How can an antibody grip a site that mixes a polar N-terminal loop with helices bearing both greasy and positively charged side chains? That is the problem posed by the phycobilisome degradation protein NblA from Chamaesiphon: covering nonpolar surface is favorable, but polar groups buried along with it need new partners.

Target sequence: MNQSTTVSPSVLRLIWKSVLEFNYQILLSLPDRDLSEAIAQKVKERIVLAPDEAQRLDDYVASKLLLIRDLAIVN

Starting antibody Fv: VH: QVQLQESGAGLVKPSETLSLTCGVAGGSSSDYYYSWIRQPPGKGLEWIGEIDSDGGAYYNPSLKSRVTISVDTSKSQFSLKLSSVTAADTAVYYCARLDFDPITQITEVYWGQGTLVTVSS VL: DIQMTQSPSILSASVGDRVTITCRASQSVYFDLAWYQQKPGKAPTLVIYDSSTLASGVPSRFSGTESGTEFTLTISSLQPDDFATYYCQQRSGWTLTFGQGTKLEIK

Computed backbone of the complex, before any changes:
């Protein structure tokens, strides 16, 4: 069983670019599931992922929600 | 201050397995990737494959049937095995590490100095 | 499968010249496109990532641009240290491809 939350370097950069494109109020106000899905969907609109890569994306984003919200609070 | 050093046999016989190890010193990034790249003499760079920090490996499709990359985090090492070599596999082999900082968005890429592997009878 | 076609293969120039090197992608998708510099007998070093972001320690005379499937590396005023071979590199998911290289040599 692969428990890795690691994504490819290009997906990694695209995730964090996508996070920075959200309004900070959205990053703070959306429930965890909705925020995770919104970020992952924004990434999937711009890059084609195999099913296992898409799952790793979903897992990565979910694992980083605390950091994502912290970035919005500080900024 | 990530330092990378390739090691392994510089001469490999045809049909045998090329085996290299990259020793890694330093590093503090939360997201990083190790890769192998080769360069035949006088030619361009060719990506061989990449392994993430959790051991997930991804390979150049043209080499995938012959390549294994693995990581040993306890020894701070990662390795390359390329089976069934021919003269076409003669190249300088580089190991590299990519670090990404999500807060600053900065990418750093560190390379070893490279090691020549010659495939000859 | 995305191919990168790099041009020119060889570029002769003088110190002080403005030079441009081009990579063209075979299709339009998101890339984290990078440019590398390689001097003879040395490993490559990162110059540009994400199409236009300068890597740490790279002089501001280097710049990168993107228009559609075409990516450029520009050196605004060539210095002696800049004579080298340059490679573009793209990533599409987990696949990684280098361009064929451009040798920038002294005229």
């Amino acid at each position: 069983m692969n428990q890795s939350t690691t994504v490819s370097p290009s997906v990694l950069r695209l995730i964090w670019k996508s996070v920075l494109e959200f309004n900070y109020q959205i990053l703070l106000s959306l429930p965890d599931r909705d925020l995770s899905e919104a970020i992952a969907q924004k990434v999937k609109e711009r890059i084609v992922l195999a099913p296992d890569e898409a799952q790793r994306l979903d897992d990565y984003v979910a694992s980083k929600l605390l950091l994502i919200r912290d970035l919005a609070i500080v900024n | 201050q990530v330092q990378l050093q390739e090691s392994g046999a510089g001469l490999v016989k045809p049909s045998e397995t090329l085996s290299l190890t990259c020793g890694v010193a330093g590093g503090s990034s939360s997201d990083y990737y190790y890769s192998w790249i080769r360069q035949p003499p006088g030619k361009g760079l060719e990506w061989i494959g990449e392994i993430d920090s959790d051991g997930g490996a991804y390979y150049n499709p043209s080499l995938k049937s012959r390549v294994t990359i693995s990581v040993d985090t306890s020894k701070s090492q990662f390795s390359l095995k390329l089976s069934s070599v021919t003269a076409a596999d003669t190249a300088v082999y580089y190991c590299a590490r990519l670090d990404f900082d999500p807060i600053t968005q900065i990418t750093e890429v560190y390379w070893g100095q490279g090691t020549l592997v010659t495939v000859s009878s | 499968d995305i191919q990168m076609t790099q041009s020119p293969s060889i570029l002769s120039a003088s110190v002080g010249d403005r030079v441009t090197i081009t990579c063209r992608a075979s299709q339009s998708v998101y890339f984290d496109l990078a440019w590398y510099q390689q001097k003879p007998g040395k490993a490559p070093t990162l110059v540009i990532y994400d199409s236009s972001t300068l890597a740490s320690g790279v002089p501001s005379r280097f710049s990168g641009t993107e228009s559609g499937t075409e990516f450029t590396l520009t050196i605004s005023s060539l210095q002696p240290d800049d004579f080298a071979t340059y490679y573009c590199q793209q990533r599409s998911g987990w696949t990684l491809t280098f361009g064929q290289g451009t040798k920038l040599e002294i005229k």

All structures and outcomes here are computed predictions, and none comes from an experiment. Antibody residues are marked VH or VL and numbered sequentially along each chain; unmarked residues belong to the target. Each variant is compared with the parent, the best design up to that point.

## Variant 1: VH 52

What does a charge reversal in CDR-H2, VH Asp52 to Lys, do?

Prediction: The substitution is tolerated, with no clear change, and the parent stays. Either side chain rests against target Thr6, so charge seems to matter little here. Elsewhere, VL Trp94 picks up Thr6 while VH Asp31 loses Leu12.

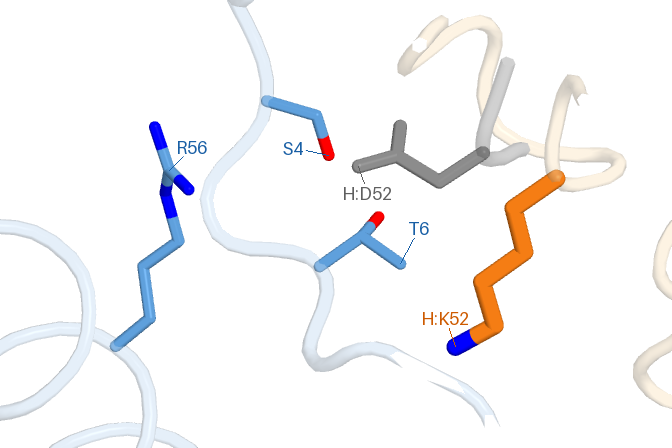
VH Asp52 to Lys, with the old side chain gray, the new one orange, and target Ser4, Thr6 and Arg56 blue. The close-ups each come from a single predicted structure, whose polar contacts are dashed; a bond that most other predictions lack is treated as absent in the text.

## Variant 2: VH 58, VL 91 and VL 93

What follows from combining VH Tyr58 to Arg, VL Arg91 to Met and VL Gly93 to Pro?

Prediction: A gain, and this variant becomes the parent. In CDR-H2, VH Arg58 trades a hydrogen bond to target Arg56 for contact with Ser8 and a salt bridge to Glu53, though it sits near the like charge of Arg56. In CDR-L3, VL Met91 keeps the contact with Pro9. VL Pro93 gives up glycine's backbone hydrogen bonds to Ser8 and Ser10 but covers nonpolar Val11, Ile47 and Leu49, while VL Ser92 bonds to Ser10. This comparison cannot apportion the credit.

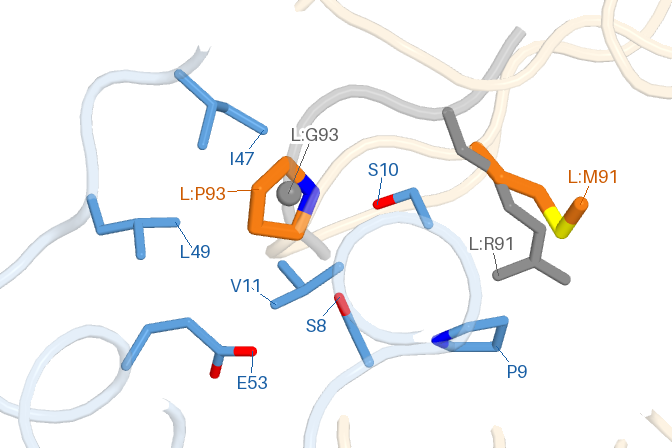
VL Gly93 to Pro and VL Arg91 to Met, with target Ser8, Pro9, Ser10, Val11, Ile47 and Leu49.

## Variant 3: VH 54, VH 102 and VL 30

How do VH Asp54 to Ser, VH Pro102 to Gly and VL Tyr30 to Trp fare together?

Prediction: A large loss. In the parent, VH Asp54 meets Ser4 and Thr6, VH Pro102 lies against Trp16, and VL Tyr30 covers Ser10, Leu14 and Ile47. The variant cannot be placed reliably on the target, so its contacts are unknown and no single substitution can be blamed.

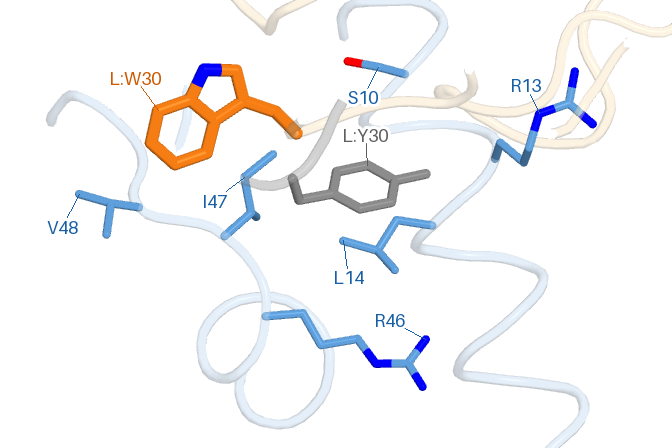
VL Tyr30 to Trp, overlaid on the parent's pose, near target Ser10, Leu14, Arg46 and Ile47.

## Variant 4: VH 31

Does lengthening an acid in CDR-H1, VH Asp31 to Glu, matter?

Prediction: It is expected to improve binding and is carried forward. Glutamate keeps the contact with Leu12 and the hydrogen bond to Tyr60, and adds packing against Thr5 and Tyr60 and a salt bridge to Lys64. The extra methylene probably brings the carboxylate within reach of the lysine.

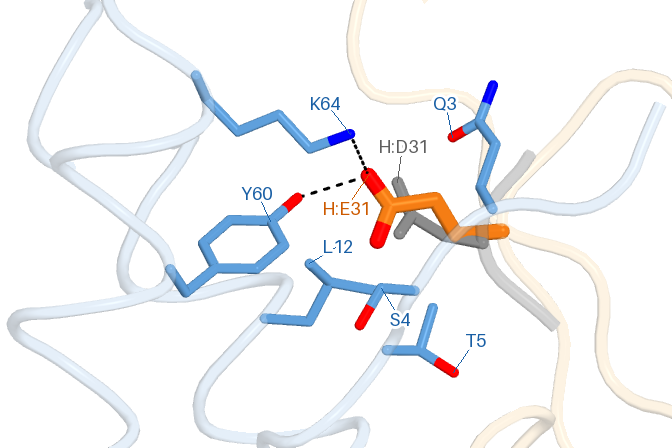
VH Asp31 to Glu, with target Thr5, Leu12, Tyr60 and Lys64.

## Variant 5: VL 30

What is the effect of VL Tyr30 to Ser in CDR-L1?

Prediction: Strongly negative. Serine forms a hydrogen bond to the backbone of Arg46 but abandons the ring's contacts with Ser10, Leu14 and Ile47. A small polar group seems a poor replacement for broad cover over this largely hydrophobic patch.

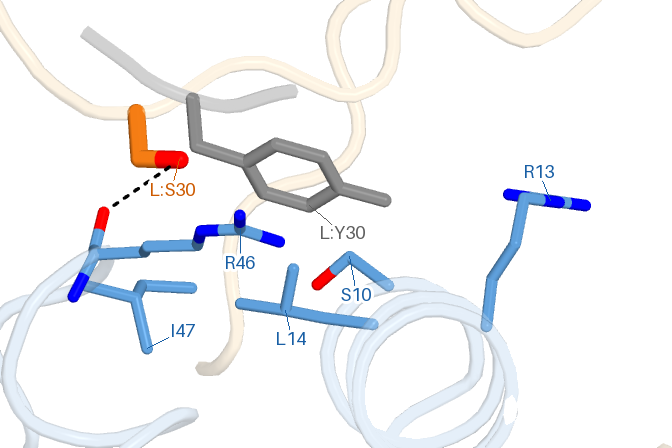
VL Tyr30 to Ser, with target Ser10, Leu14, Arg46 and Ile47.

## Variant 6: VH 57

How does the design respond to VH Ala57 to Thr?

Prediction: The effect is neutral, and alanine stays. Neither residue at this CDR-H2 position makes lasting contact with the target, which probably explains the indifference.

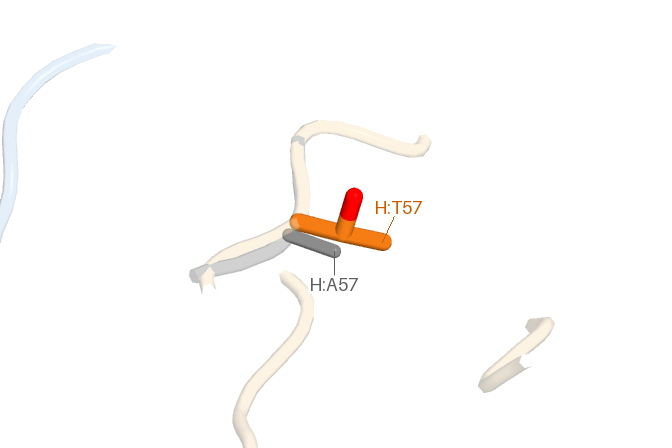
VH Ala57 to Thr, with no target residue near enough to show.

## Variant 7: VH 56

What comes of adding a side chain in CDR-H2 with VH Gly56 to Ile?

Prediction: A loss. Isoleucine reaches target Arg56, where glycine had no stable contact, but VH Glu31 loses its packing against Tyr60 and VL Pro93 its backbone hydrogen bond to Ser8. A branched residue may restrict the loop and shift the fit elsewhere.

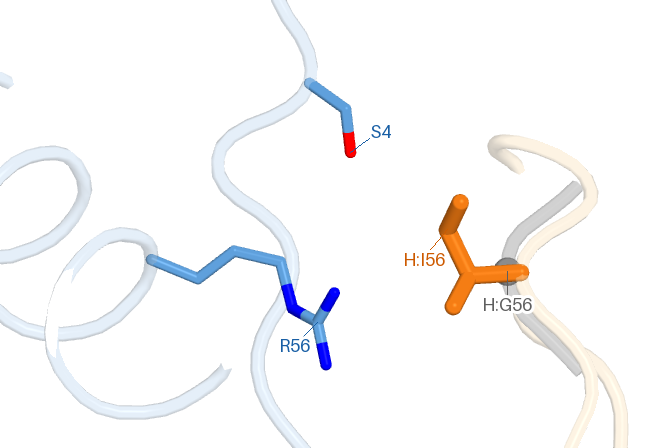
VH Gly56 to Ile, with target Ser4 and Arg56.

## Variant 8: VH 30, VH 33 and VH 50

What happens with VH Ser30 to Gln, VH Tyr33 to Leu and VH Glu50 to Asn?

Prediction: The combination is expected to impair binding severely. VH Tyr33 lies along Thr5, Val7, Ser8, Pro9 and Leu12 and bonds to the Val7 backbone, whereas leucine retains only Pro9. VH Asn50 loses glutamate's contact with Pro9, and VH residue 30 only grazes the target in either form. Losing the tyrosine is a plausible cause, but it is not tested alone.

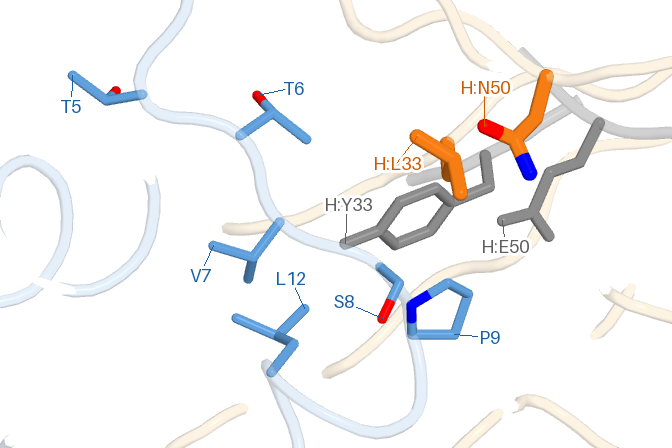
VH Tyr33 to Leu and VH Glu50 to Asn, with target Thr5 through Pro9 and Leu12.

## Variant 9: VH 100

How does VH Phe100 to Met, in CDR-H3, compare with the parent?

Prediction: The substitution is damaging. Methionine still meets Leu12 and Arg13 but loses Trp16, and VH Gln105 slips off Leu20. Hydrophobicity alone appears insufficient, and the flat ring probably spans this helix face better.

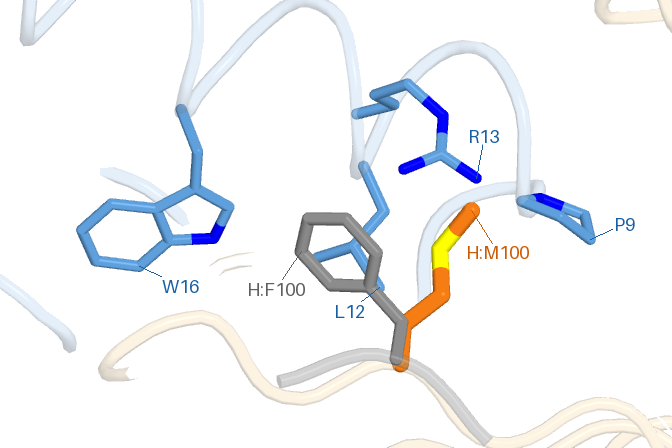
VH Phe100 to Met, with target Pro9, Leu12, Arg13 and Trp16.

## Variant 10: VH 58

What does restoring a starting residue, VH Arg58 to Tyr, do?

Prediction: It brings a large loss. Tyrosine regains its hydrogen bond to target Arg56 and removes the pairing of like charges, but gives up contact with Ser8. Arginine is thus favored in this parent, although the contacts do not explain so large a difference.

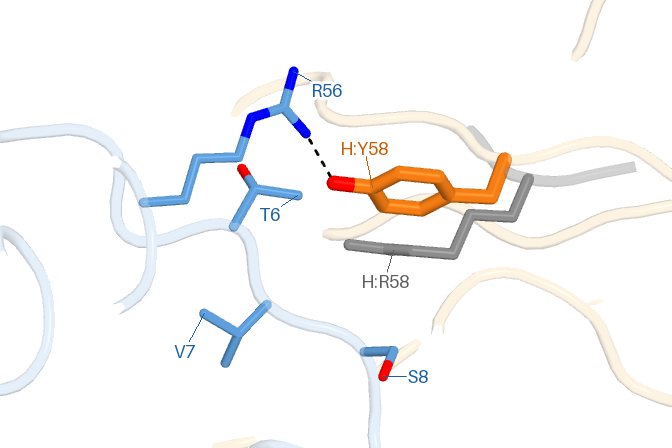
VH Arg58 to Tyr, with target Thr6, Val7, Ser8 and Arg56.

## Variant 11: VH 31

What about a nonpolar side chain in CDR-H1, VH Glu31 to Val?

Prediction: The effect is negative. Valine merely brushes Leu12, and the Lys64 salt bridge and the contacts with Thr5 and Tyr60 disappear. Taken with the aspartate comparison, this suggests that both reach and a carboxylate count.

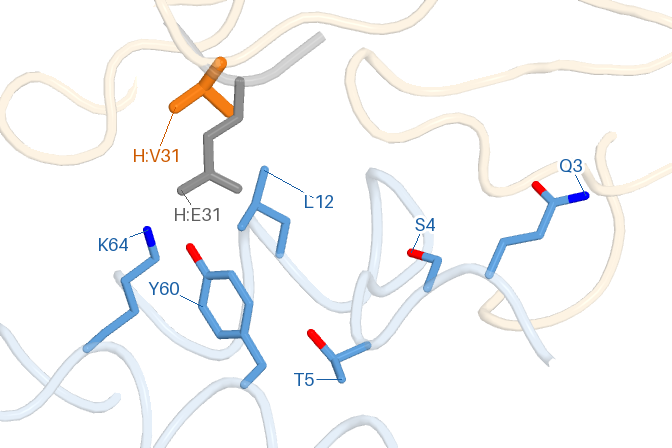
VH Glu31 to Val, with target Thr5, Leu12, Tyr60 and Lys64.

## Variant 12: VH 102

How does VH Pro102 to Asn, in CDR-H3, fare?

Prediction: It is highly damaging. Proline rests against Trp16 in the parent, while the variant yields no trustworthy bound arrangement. Proline may both stiffen the loop and offer the indole a nonpolar surface, and asparagine would do neither well.

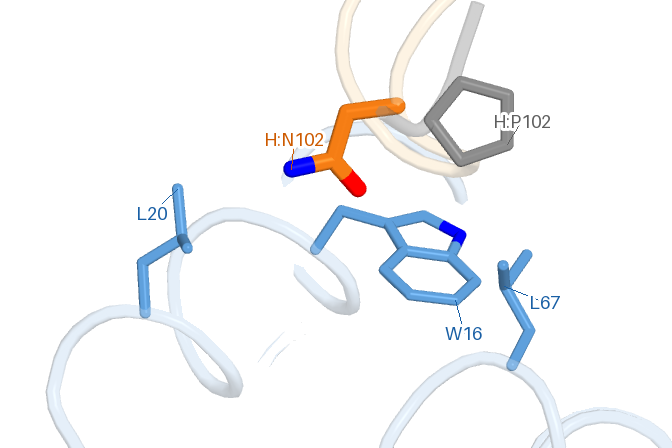
VH Pro102 to Asn, overlaid on the parent's pose, near target Trp16, Leu20 and Leu67.

## Variant 13: VL 30

What does a flexible hydrophobic residue do in CDR-L1, with VL Tyr30 to Met?

Prediction: It is expected to impair binding. Methionine lies against Arg46 instead of Ser10, Leu14 and Ile47. Serine leaves the same patch, which supports the inference that tyrosine's value lies in covering it.

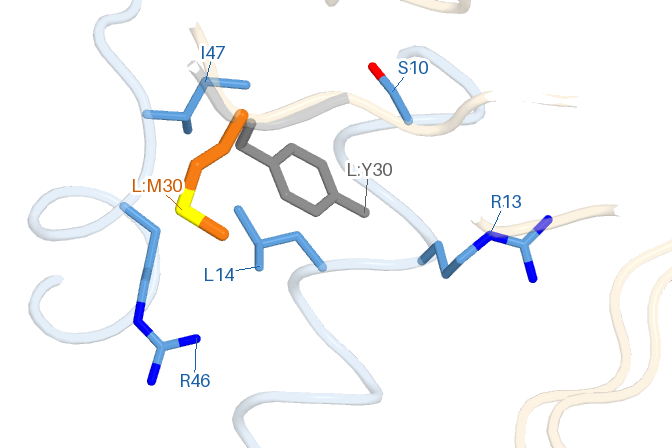
VL Tyr30 to Met, with target Ser10, Leu14, Arg46 and Ile47.

## Variant 14: VH 100

What is the result of VH Phe100 to Ser?

Prediction: A large loss. No dependable complex emerges, so the new contacts cannot be read. Serine is presumably too small and polar to replace a ring spanning Leu12, Arg13 and Trp16, a role that methionine partly fills.

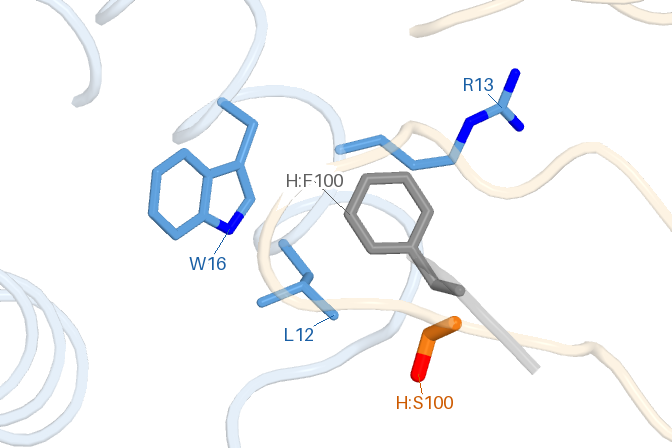
VH Phe100 to Ser, with target Leu12, Arg13 and Trp16.

## Variant 15: VL 96

How does VL Leu96 to Ser, in CDR-L3, affect the design?

Prediction: It is advantageous, and the variant becomes the parent. Neither residue makes persistent contact with the target. Elsewhere, VH Ser30 and VH Tyr32 engage Gln3 and VH Tyr33 adds a hydrogen bond to the Ser8 backbone, while VL Met91 loses Pro9 and VL Pro93 loses Leu49. The benefit seems indirect, perhaps from the loops settling differently around a smaller residue.

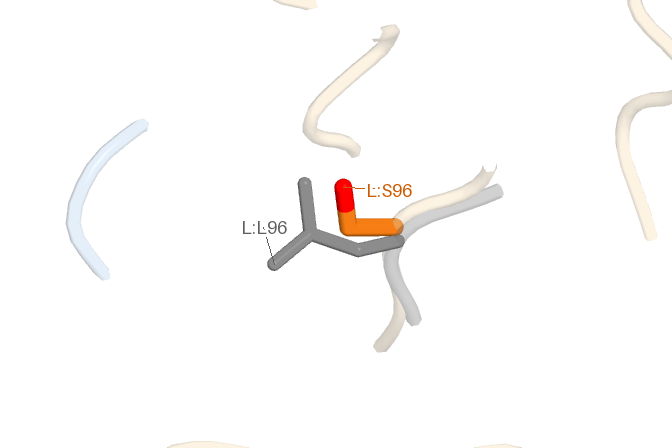
VL Leu96 to Ser, with no target residue near enough to show.

## Variant 16: VH 102

What does an aromatic ring in CDR-H3 bring, with VH Pro102 to His?

Prediction: A loss. Histidine keeps Trp16 and adds Leu67, but VH Ser30 and VH Tyr32 release Gln3, and VH Glu31 no longer packs against Tyr60. As with asparagine, the cost may lie in giving up proline's compact, rigid shape.

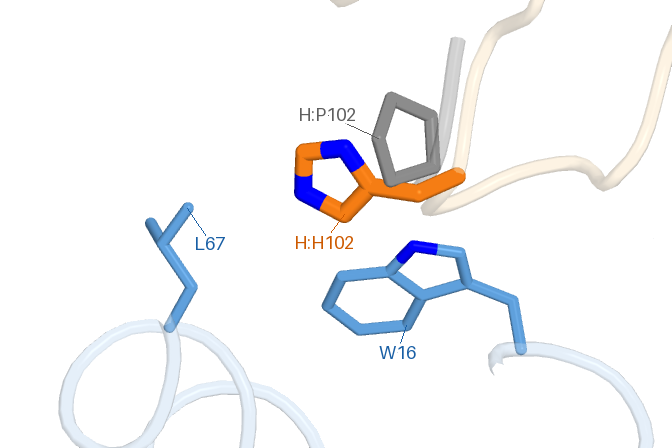
VH Pro102 to His, with target Trp16 and Leu67.

## Variant 17: VH 56

How does VH Gly56 to Ile behave now that the parent carries VL Ser96?

Prediction: The effect is again negative. Isoleucine only skims Ser4 and Arg56. VH Asp52 and VH Asp54 gain contacts with Thr6, but CDR-H1 loses contacts with Gln3 and Thr5. In both parents, bulk here appears to disturb the neighboring loop.

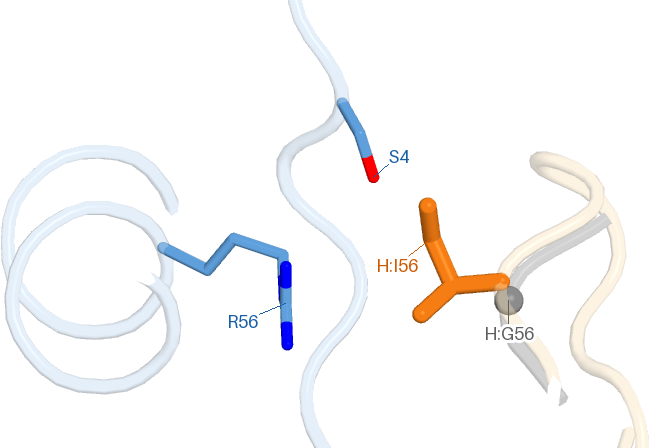
VH Gly56 to Ile, with target Ser4 and Arg56.

## Variant 18: VL 29

What follows from removing a CDR-L1 side chain, VL Val29 to Gly?

Prediction: It is tolerated without clear benefit, so valine stays. Neither residue holds a contact with the target. VL Trp94 gains packing against Glu53 while CDR-H1 loses contacts with Gln3 and Thr5. Similar CDR-H1 losses accompany variants 16 and 17, so they may not fully explain those outcomes.

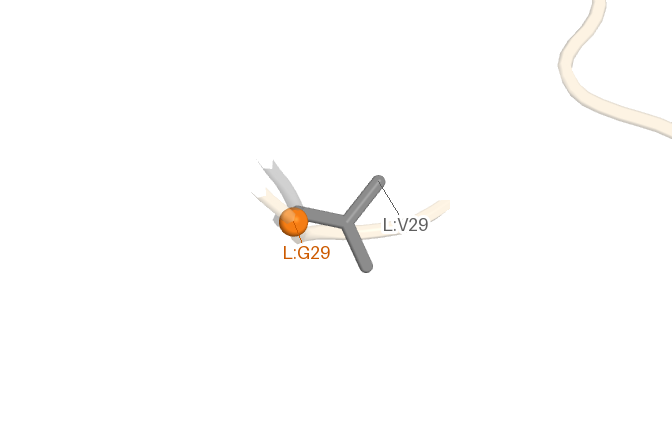
VL Val29 to Gly, with no target residue near enough to show.

## Which design comes out best?

Variant 15 is best overall, a large predicted gain over the start, and its interface is modelled with confidence. It carries VH Asp31 to Glu, VH Tyr58 to Arg, VL Arg91 to Met, VL Gly93 to Pro and VL Leu96 to Ser.

Final design: VH: QVQLQESGAGLVKPSETLSLTCGVAGGSSSEYYYSWIRQPPGKGLEWIGEIDSDGGARYNPSLKSRVTISVDTSKSQFSLKLSSVTAADTAVYYCARLDFDPITQITEVYWGQGTLVTVSS VL: DIQMTQSPSILSASVGDRVTITCRASQSVYFDLAWYQQKPGKAPTLVIYDSSTLASGVPSRFSGTESGTEFTLTISSLQPDDFATYYCQQMSPWTSTFGQGTKLEIK

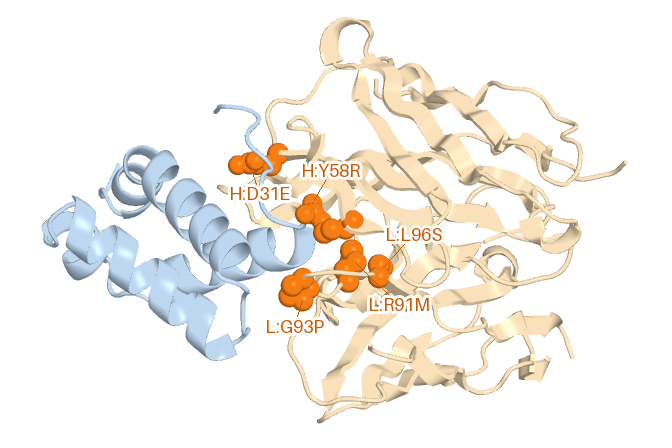
The final complex, with the target pale blue, the antibody pale orange and side chains that differ from the start as orange spheres.

## What does this target want from a binder?

The predictions favor rings over the nonpolar patches: VH Phe100 across Leu12, Arg13 and Trp16, rigid VH Pro102 against Trp16, and VL Tyr30 over Leu14 and Ile47. VH Tyr33 along the N-terminal segment and VL Pro93 against Val11 and Ile47 fit this pattern, though both are changed only in combinations.

They also favor a long acid at VH 31 to reach Tyr60 and Lys64, arginine over tyrosine at VH 58, and serine over leucine at VL 96, away from direct contact. VL Asp32 and VL Asp50 pair with target Arg13 and Lys17 in the model, but no variant tests them.

The changes to avoid, by these predictions, are small or flexible replacements for the contacting rings, loss of proline at VH 102 and a bulky branched residue at VH 56. A new local contact is no guarantee of a predicted gain, so each substitution is best judged across the whole interface.